Engineer: The target is an Arm DNA-binding domain-containing protein from Aliarcobacter butzleri: MASINILKDIQIKQAKPKDKNYSFNDGGGLRLKVTPGGNKIWEFYYTFNGKRRETTFKSYPIVTLENARIKRDEFLDLLAKGIDPISKNKEIKQEQLIDAQGMFLNVANE

The starting nanobody, numbered sequentially, is: QVQLVESGGGLVQAEGSLRLSCLVSGDIFFFLQMGWYRQAPGKQREFVARIRLAGTIEYADSVRGRFTISKDNSKKTLYLQMGSLQPEDTAVYYCRLVSDPTYWGQGTQVTVSS

The two are predicted to dock like this:
């Protein structure tokens, strides 16, 4: 099994900005980018159908190390099933929003 | 903003059944994972059951075949149907919803008498 969960929270807290972007790997395609402005942004990198793809998981500390890892693991599960995580995540988010809006509208009209 | 309220706990004899509910309040019902955890006195909180992002359901080995997790999006409610309860299932049961951030309920006590 390839190494995952490499980062420790203390490393993230102590990371300081540099003149250019730099990144820490956590494994499994999860990285934390540190910008010159001091922002710490979760990124997920993967290959699907021979093409490299990337997406962001938003910023530390709003998205904690634990939650970034959960997002990565959900995306890796989709990849193991032959499903593009970016495409599937958009589909699921839209379905959940439609369900909530429909339920709200039905309650309001009664 | 988002609040979780568990209900359905109580005292039940061994081999009995209970159904736990977790009502989610808030404007949007969007989660990466939805699940149940439990904590017995003097023990660490442990995983019980979850629904993953794509709908896959996972159970701890200790409850597989006895517990069933489900959800009803129209009622904003997550359920745990617990059957064949044993004294070892005695714990405070917590609802967990993983989003940005992760949300936990206050817990509901389940006590299984021998």
């Amino acid at each position: 099994m390839a190494s995952i969960n490499i980062l420790k929270d203390i490393q993230i807290k102590q990371a300081k900005p540099k003149d250019k972007n730099y990144s820490f790997n956590d494994g499994g395609g999860l990285r934390l980018k540190v910008t010159p402005g001091g922002n710490k942004i979760w990124e997920f990198y993967y290959t699907f159908n021979g093409k490299r793809r990337e997406t962001t998981f938003k910023s530390y500390p709003i998205v904690t190390l634990e939650n970034a890892r959960i997002k990565r693991d959900e995306f890796l599960d989709l990849l193991a099933k032959g499903i593009d995580p970016i495409s599937k995540n958009k589909e699921i988010k839209q379905e959940q929003l439609i369900d909530a809006q429909g339920m709200f509208l039905n309650v309001a009209n009664e | 903003q988002v609040q979780l309220v568990e209900s359905g706990g109580g005292l039940v004899q061994a081999e009995g059944s209970l159904r736990l509910s977790c009502l989610v309040s808030g404007d949007i019902f969007f989660f990466l994972q939805m699940g149940w955890y439990r904590q017995a006195p003097g023990k660490q909180r442990e995983f019980v059951a979850r629904i993953r992002l794509a709908g896959t359901i996972e159970y701890a080995d200790s409850v597989r075949g006895r517990f069933t997790i489900s959800k009803d999006n129209s009622k904003k409610t997550l359920y745990l149907q617990m059957g064949s309860l044993q004294p070892e299932d005695t714990a405070v049961y917590y609802c967990r919803l993983v989003s940005d951030p992760t949300y936990w309920g206050q817990g509901t006590q389940v006590t299984v008498s021998s």

Analyst: Every structure and binding outcome here is computed rather than measured.

Engineer: Is I28F+R52S predicted to be harmful or helpful? Nanobody I28 has no steady contact, while R52 in CDR2 lies against target E74 and D77, forming a salt bridge with E74.

Analyst: Harmful, apparently, so the starting design remains the incumbent. No reliable pose emerges. Serine may be too short to reach E74, though the bulkier F28 could also be responsible.

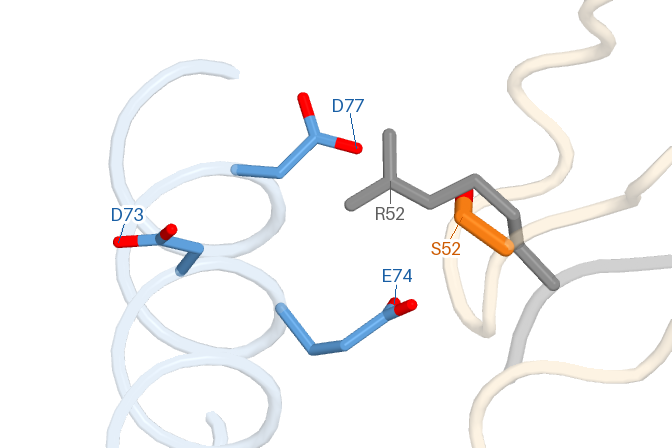
R52S near target D73, E74 and D77, with the old side chain gray, the new one orange and target residues blue. Only one of the repeated predictions is pictured each time, with dashes for its possible hydrogen bonds; the text follows the consensus of the predictions, so the two can differ.

Engineer: Would F30L+M34E be a modelled gain or loss? In CDR1, F30 rests on target K93, and M34 makes no lasting contact.

Analyst: A gain, and the new incumbent. L30 settles against target I92, plausibly a better hydrophobic match. E34 stays off the interface, but its share cannot be separated out.

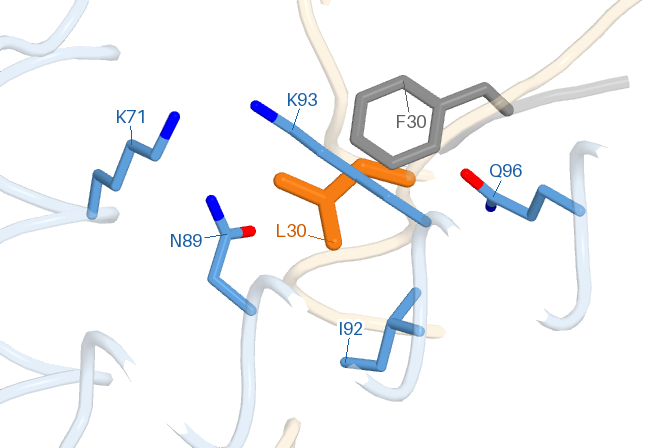
F30L near target I92 and K93.

Engineer: Determine whether predicted binding rises after L53V+A54G. In CDR2, L53 contacts target E74, F75, L78 and I92, and its backbone hydrogen-bonds to E74. A54 touches target K81.

Analyst: No, it falls sharply, with no trustworthy pose. Valine may fill that largely hydrophobic patch poorly, while glycine removes a methyl group and could loosen the loop.

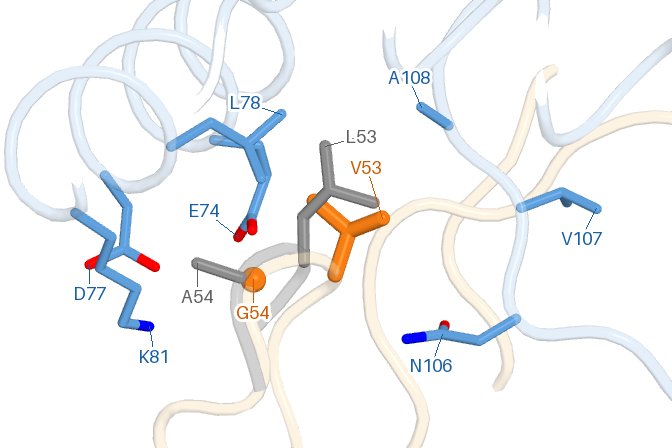
L53V+A54G near target E74, L78 and K81.

Engineer: Does F29G+F31V look harmful or helpful in the model? F29's backbone hydrogen-bonds to target Q96, and F31 has no stable contact.

Analyst: Helpful, and both changes carry forward. The pose shifts, G29 only grazes Q96, and V31 remains unengaged. Shedding two rings may let CDR1 settle differently, but the contacts show no clear cause.

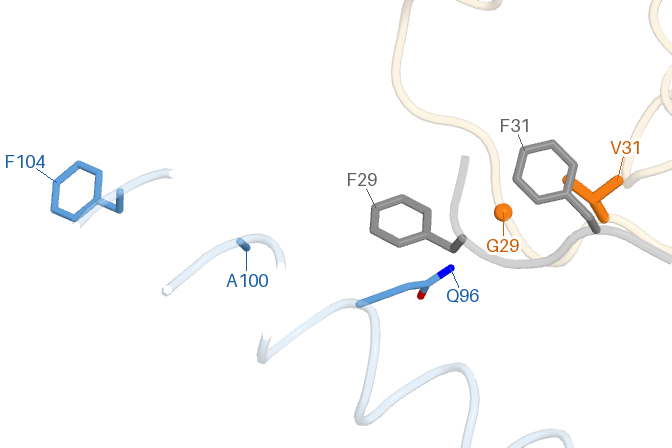
F29G+F31V near target Q96, A100 and F104.

Engineer: Is S99G+T102V an expected gain or loss? Both CDR3 residues hydrogen-bond to target N67, S99 through its backbone.

Analyst: A loss. Both bonds disappear, although nanobody G29 gains a backbone bond to target Q96. Valine resembles threonine in shape but lacks the hydroxyl, which probably suits N67's amide.

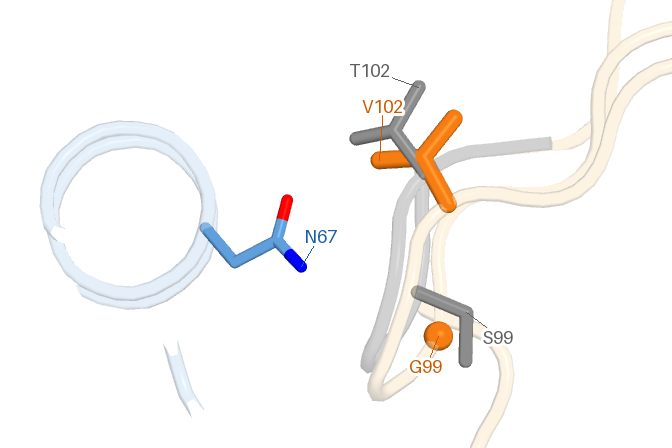
S99G+T102V near target N67.

Engineer: Does computed binding rise after L32I+L53I? L32 in CDR1 sits against target I70 and K71, and L53 against E74, F75 and L78.

Analyst: No, it drops steeply. I32 keeps its partners and I53 trades F75 for I92, but the pose moves. Nanobody Q33 loses its packing on target I70 and E74, and S99 its bond to N67, despite a new salt bridge from D100 to K71. Branching nearer the backbone may spoil the fit at either position.

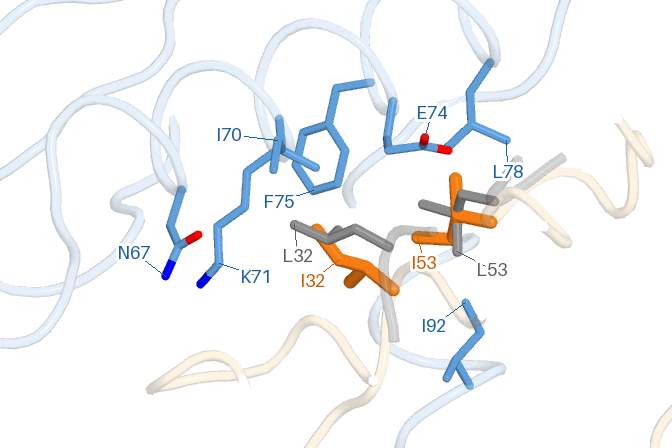
L32I+L53I near target I70, K71, E74, F75 and L78.

Engineer: Is E58D+P101D predicted to harm or help? Nanobody E58 in CDR2 has no steady partner, and P101 in CDR3 brushes target N67.

Analyst: It helps, apparently, giving a new incumbent. Neither aspartate adds a contact. Instead, nanobody L30 gains packing on target F75 and D100 on K58, while R96 loses its salt bridge to E66 and S99 its bond to N67. Any benefit seems indirect, perhaps because removing proline relaxes CDR3.

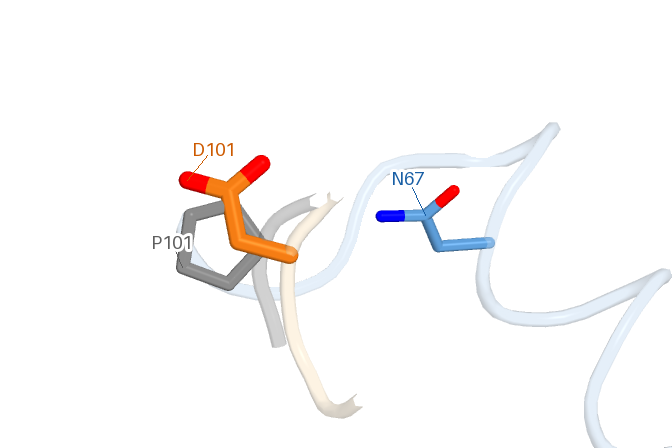
P101D near target N67.

Engineer: Would I28V+S99D be a modelled gain or loss? Neither old residue now contacts the target consistently.

Analyst: Neither one, so the incumbent stays. V28 skims target Q96, D99 finds no partner, and nanobody L30 adds contact with target N89. Both changed positions seem peripheral in this pose.

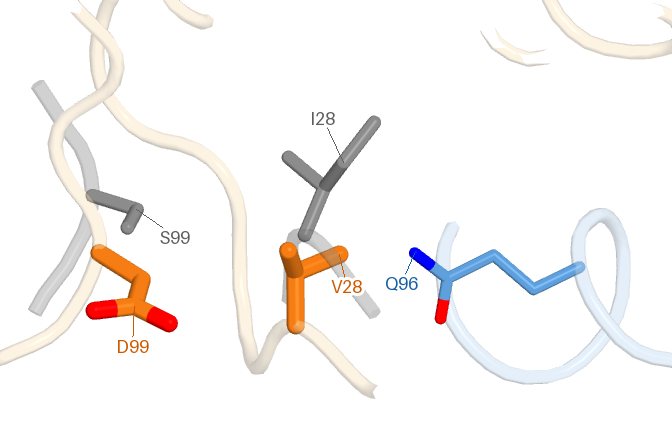
I28V+S99D near target Q96.

Engineer: Determine whether predicted binding rises after L30I+A54Y. L30 nestles against target F75 and I92, and A54 against K81.

Analyst: No, it falls a long way, and the pose becomes uncertain. Tyrosine may be too large beside K81, or isoleucine may fit the hydrophobic patch badly.

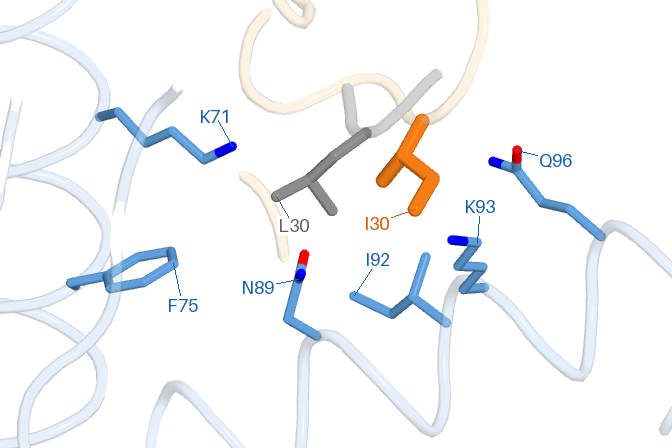
L30I near target F75 and I92.

Engineer: Is G29H+T102S expected to be harmful or helpful? G29's backbone now hydrogen-bonds to target Q96, and T102 bonds to N67.

Analyst: Harmful, apparently. Both bonds survive, and nanobody R96 even regains its salt bridge to target E66, so the contacts leave this decline unexplained.

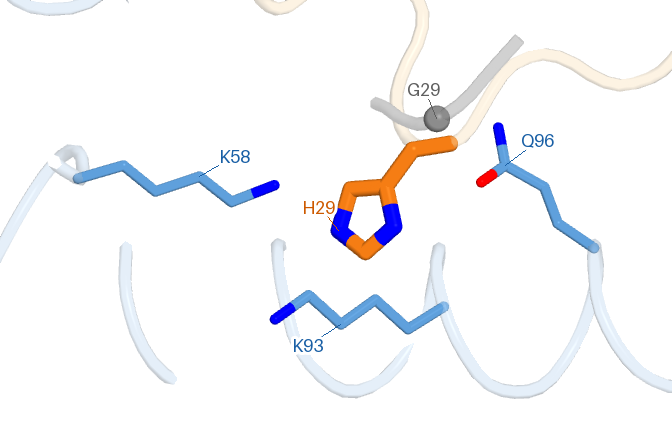
G29H near target K58, K93 and Q96.

Engineer: Would G29D+R52H be a computed gain or loss? G29 has that backbone bond to target Q96, and R52 has its salt bridge to E74 and contact with D77.

Analyst: A gain, and it becomes the incumbent. D29 forms salt bridges with target K58 and K93. H52 lies against E74 and hydrogen-bonds to it, while nanobody T56 loses its bond to target K81. An acid between two lysines is a plausible benefit, though the changes come together. Position 52 evidently can do without arginine.

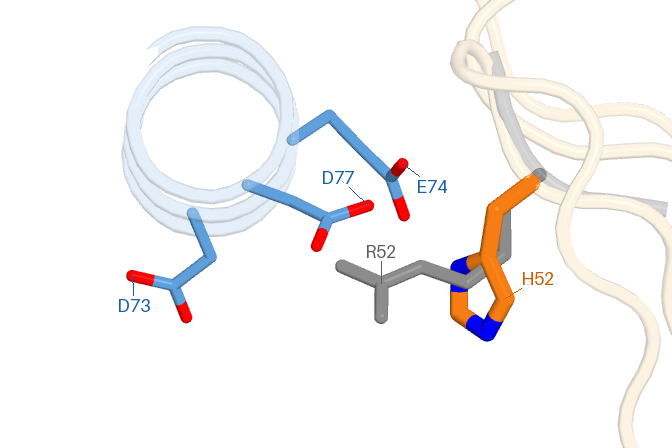
R52H near target D73, E74 and D77.

Engineer: Does modelled binding rise after D29Q+D100E? D29 bridges target K58 and K93. D100 in CDR3 contacts target V63, forms a salt bridge with K58, and bonds through its backbone to N67.

Analyst: No, it falls. Neutral Q29 loses both salt bridges. E100 keeps the links to K58 and N67 but leaves V63. The missing charge, the longer acid, or both could be responsible.

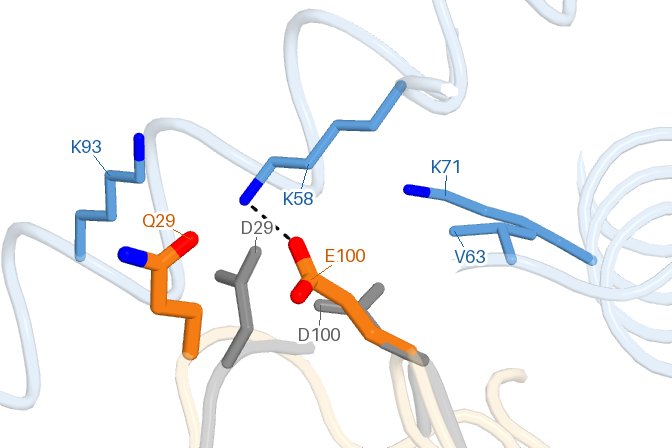
D29Q+D100E near target K58, V63 and K93.

Engineer: Is T56V+V98D predicted to be harmful or helpful? T56 in CDR2 lightly touches target D77 and K81, and V98 in CDR3 rests on I70.

Analyst: Harmful, apparently. V56 only skims K81, and D98 still meets I70, where a charge is probably less suitable than a hydrocarbon. Nanobody L32 loses contact with target E74 and D100 its bond to N67, although L53, R96 and S99 regain earlier contacts.

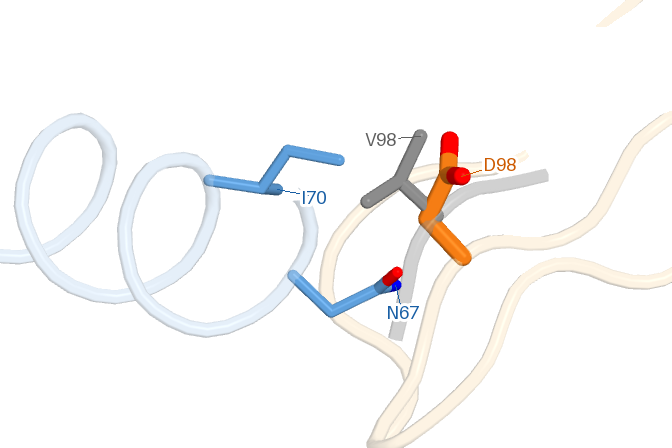
V98D near target N67 and I70.

Engineer: Is A54G+T56V an expected gain or loss? A54 leans on target K81, and T56 makes those light contacts with D77 and K81.

Analyst: A loss. G54 merely grazes target L78 and K81, V56 brushes K81, and nanobody L32 again loses target E74. Both T56V variants decline, so valine may suit this charged edge poorly, though losing alanine's methyl could matter too.

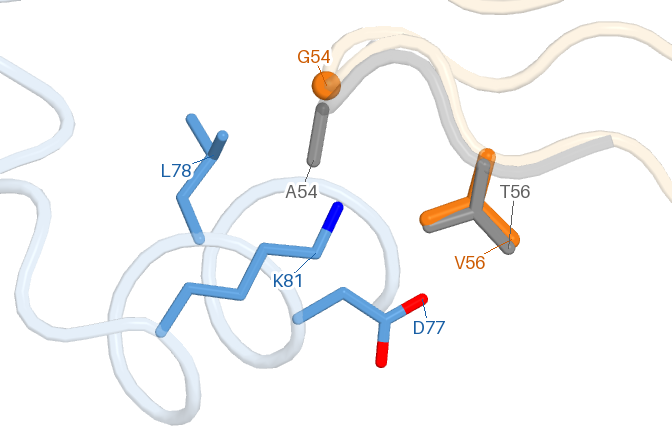
A54G+T56V near target D77, L78 and K81.

Engineer: Determine whether predicted binding rises after I28T+T56N. I28 now just reaches target Q96, and T56 skims D77 and K81.

Analyst: No, it stays about flat, and the incumbent stands. T28 has no lasting contact, while N56 keeps both light ones. That fits a preference for a polar residue at 56.

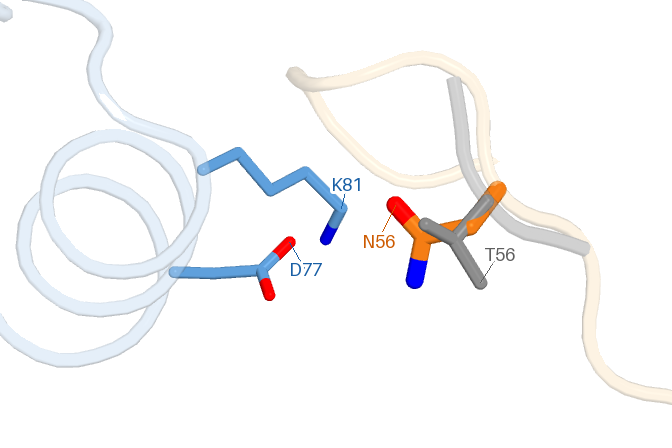
T56N near target D77 and K81.

Engineer: Does D29S+D101Y look harmful or helpful in the model? D29 pairs with target K58 and K93, while D101 hardly meets N67.

Analyst: Neither, apparently, so it is not kept. S29 gives up the salt bridges, Y101 gains packing on target I62, and nanobody D100 loses target V63. The new packing may offset the losses, or those bridges may matter less than they appear to.

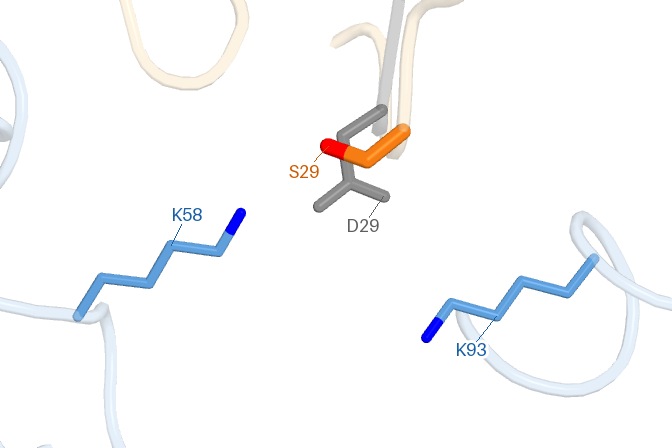
D29S near target K58 and K93.

Engineer: Which design is best overall?

Analyst: The incumbent, carrying F29D+F30L+F31V+M34E+R52H+E58D+P101D. It is predicted to bind far better than the start, with a confidently modelled interface: QVQLVESGGGLVQAEGSLRLSCLVSGDIDLVLQEGWYRQAPGKQREFVARIHLAGTIDYADSVRGRFTISKDNSKKTLYLQMGSLQPEDTAVYYCRLVSDDTYWGQGTQVTVSS

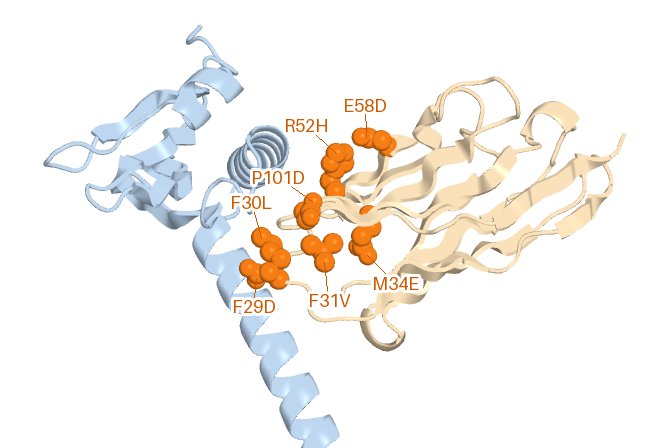
The final complex, with the target pale blue, the nanobody pale orange and side chains that differ from the start as orange spheres.

Engineer: What does this target want from a binder?

Analyst: The predictions favor hydrophobic side chains along its helical face: nanobody L30 on target F75 and I92, L53 on F75 and L78, L32 alongside K71, V98 on I70, and a small A54 beside K81. Target E74 is the polar hub, hydrogen-bonding with nanobody Q33, H52 and the backbone of L53. Aspartates at nanobody 29 and 100 complement target K58, with D29 also reaching K93, though D29 appears replaceable in at least one combination. Nanobody T102 and the backbone of D100 hold target N67. Position 28 tolerates valine or threonine, and 56 seems to prefer a polar residue.

Because the changes come in pairs, the cautions are inferences. The predictions argue most strongly against replacing the interface leucines with isoleucine or valine, or putting a bulky residue at 54. They also discourage serine at 52, glycine at 54, valine at 56, an acid at 98, a longer acid at 100, and replacing the threonine at 102.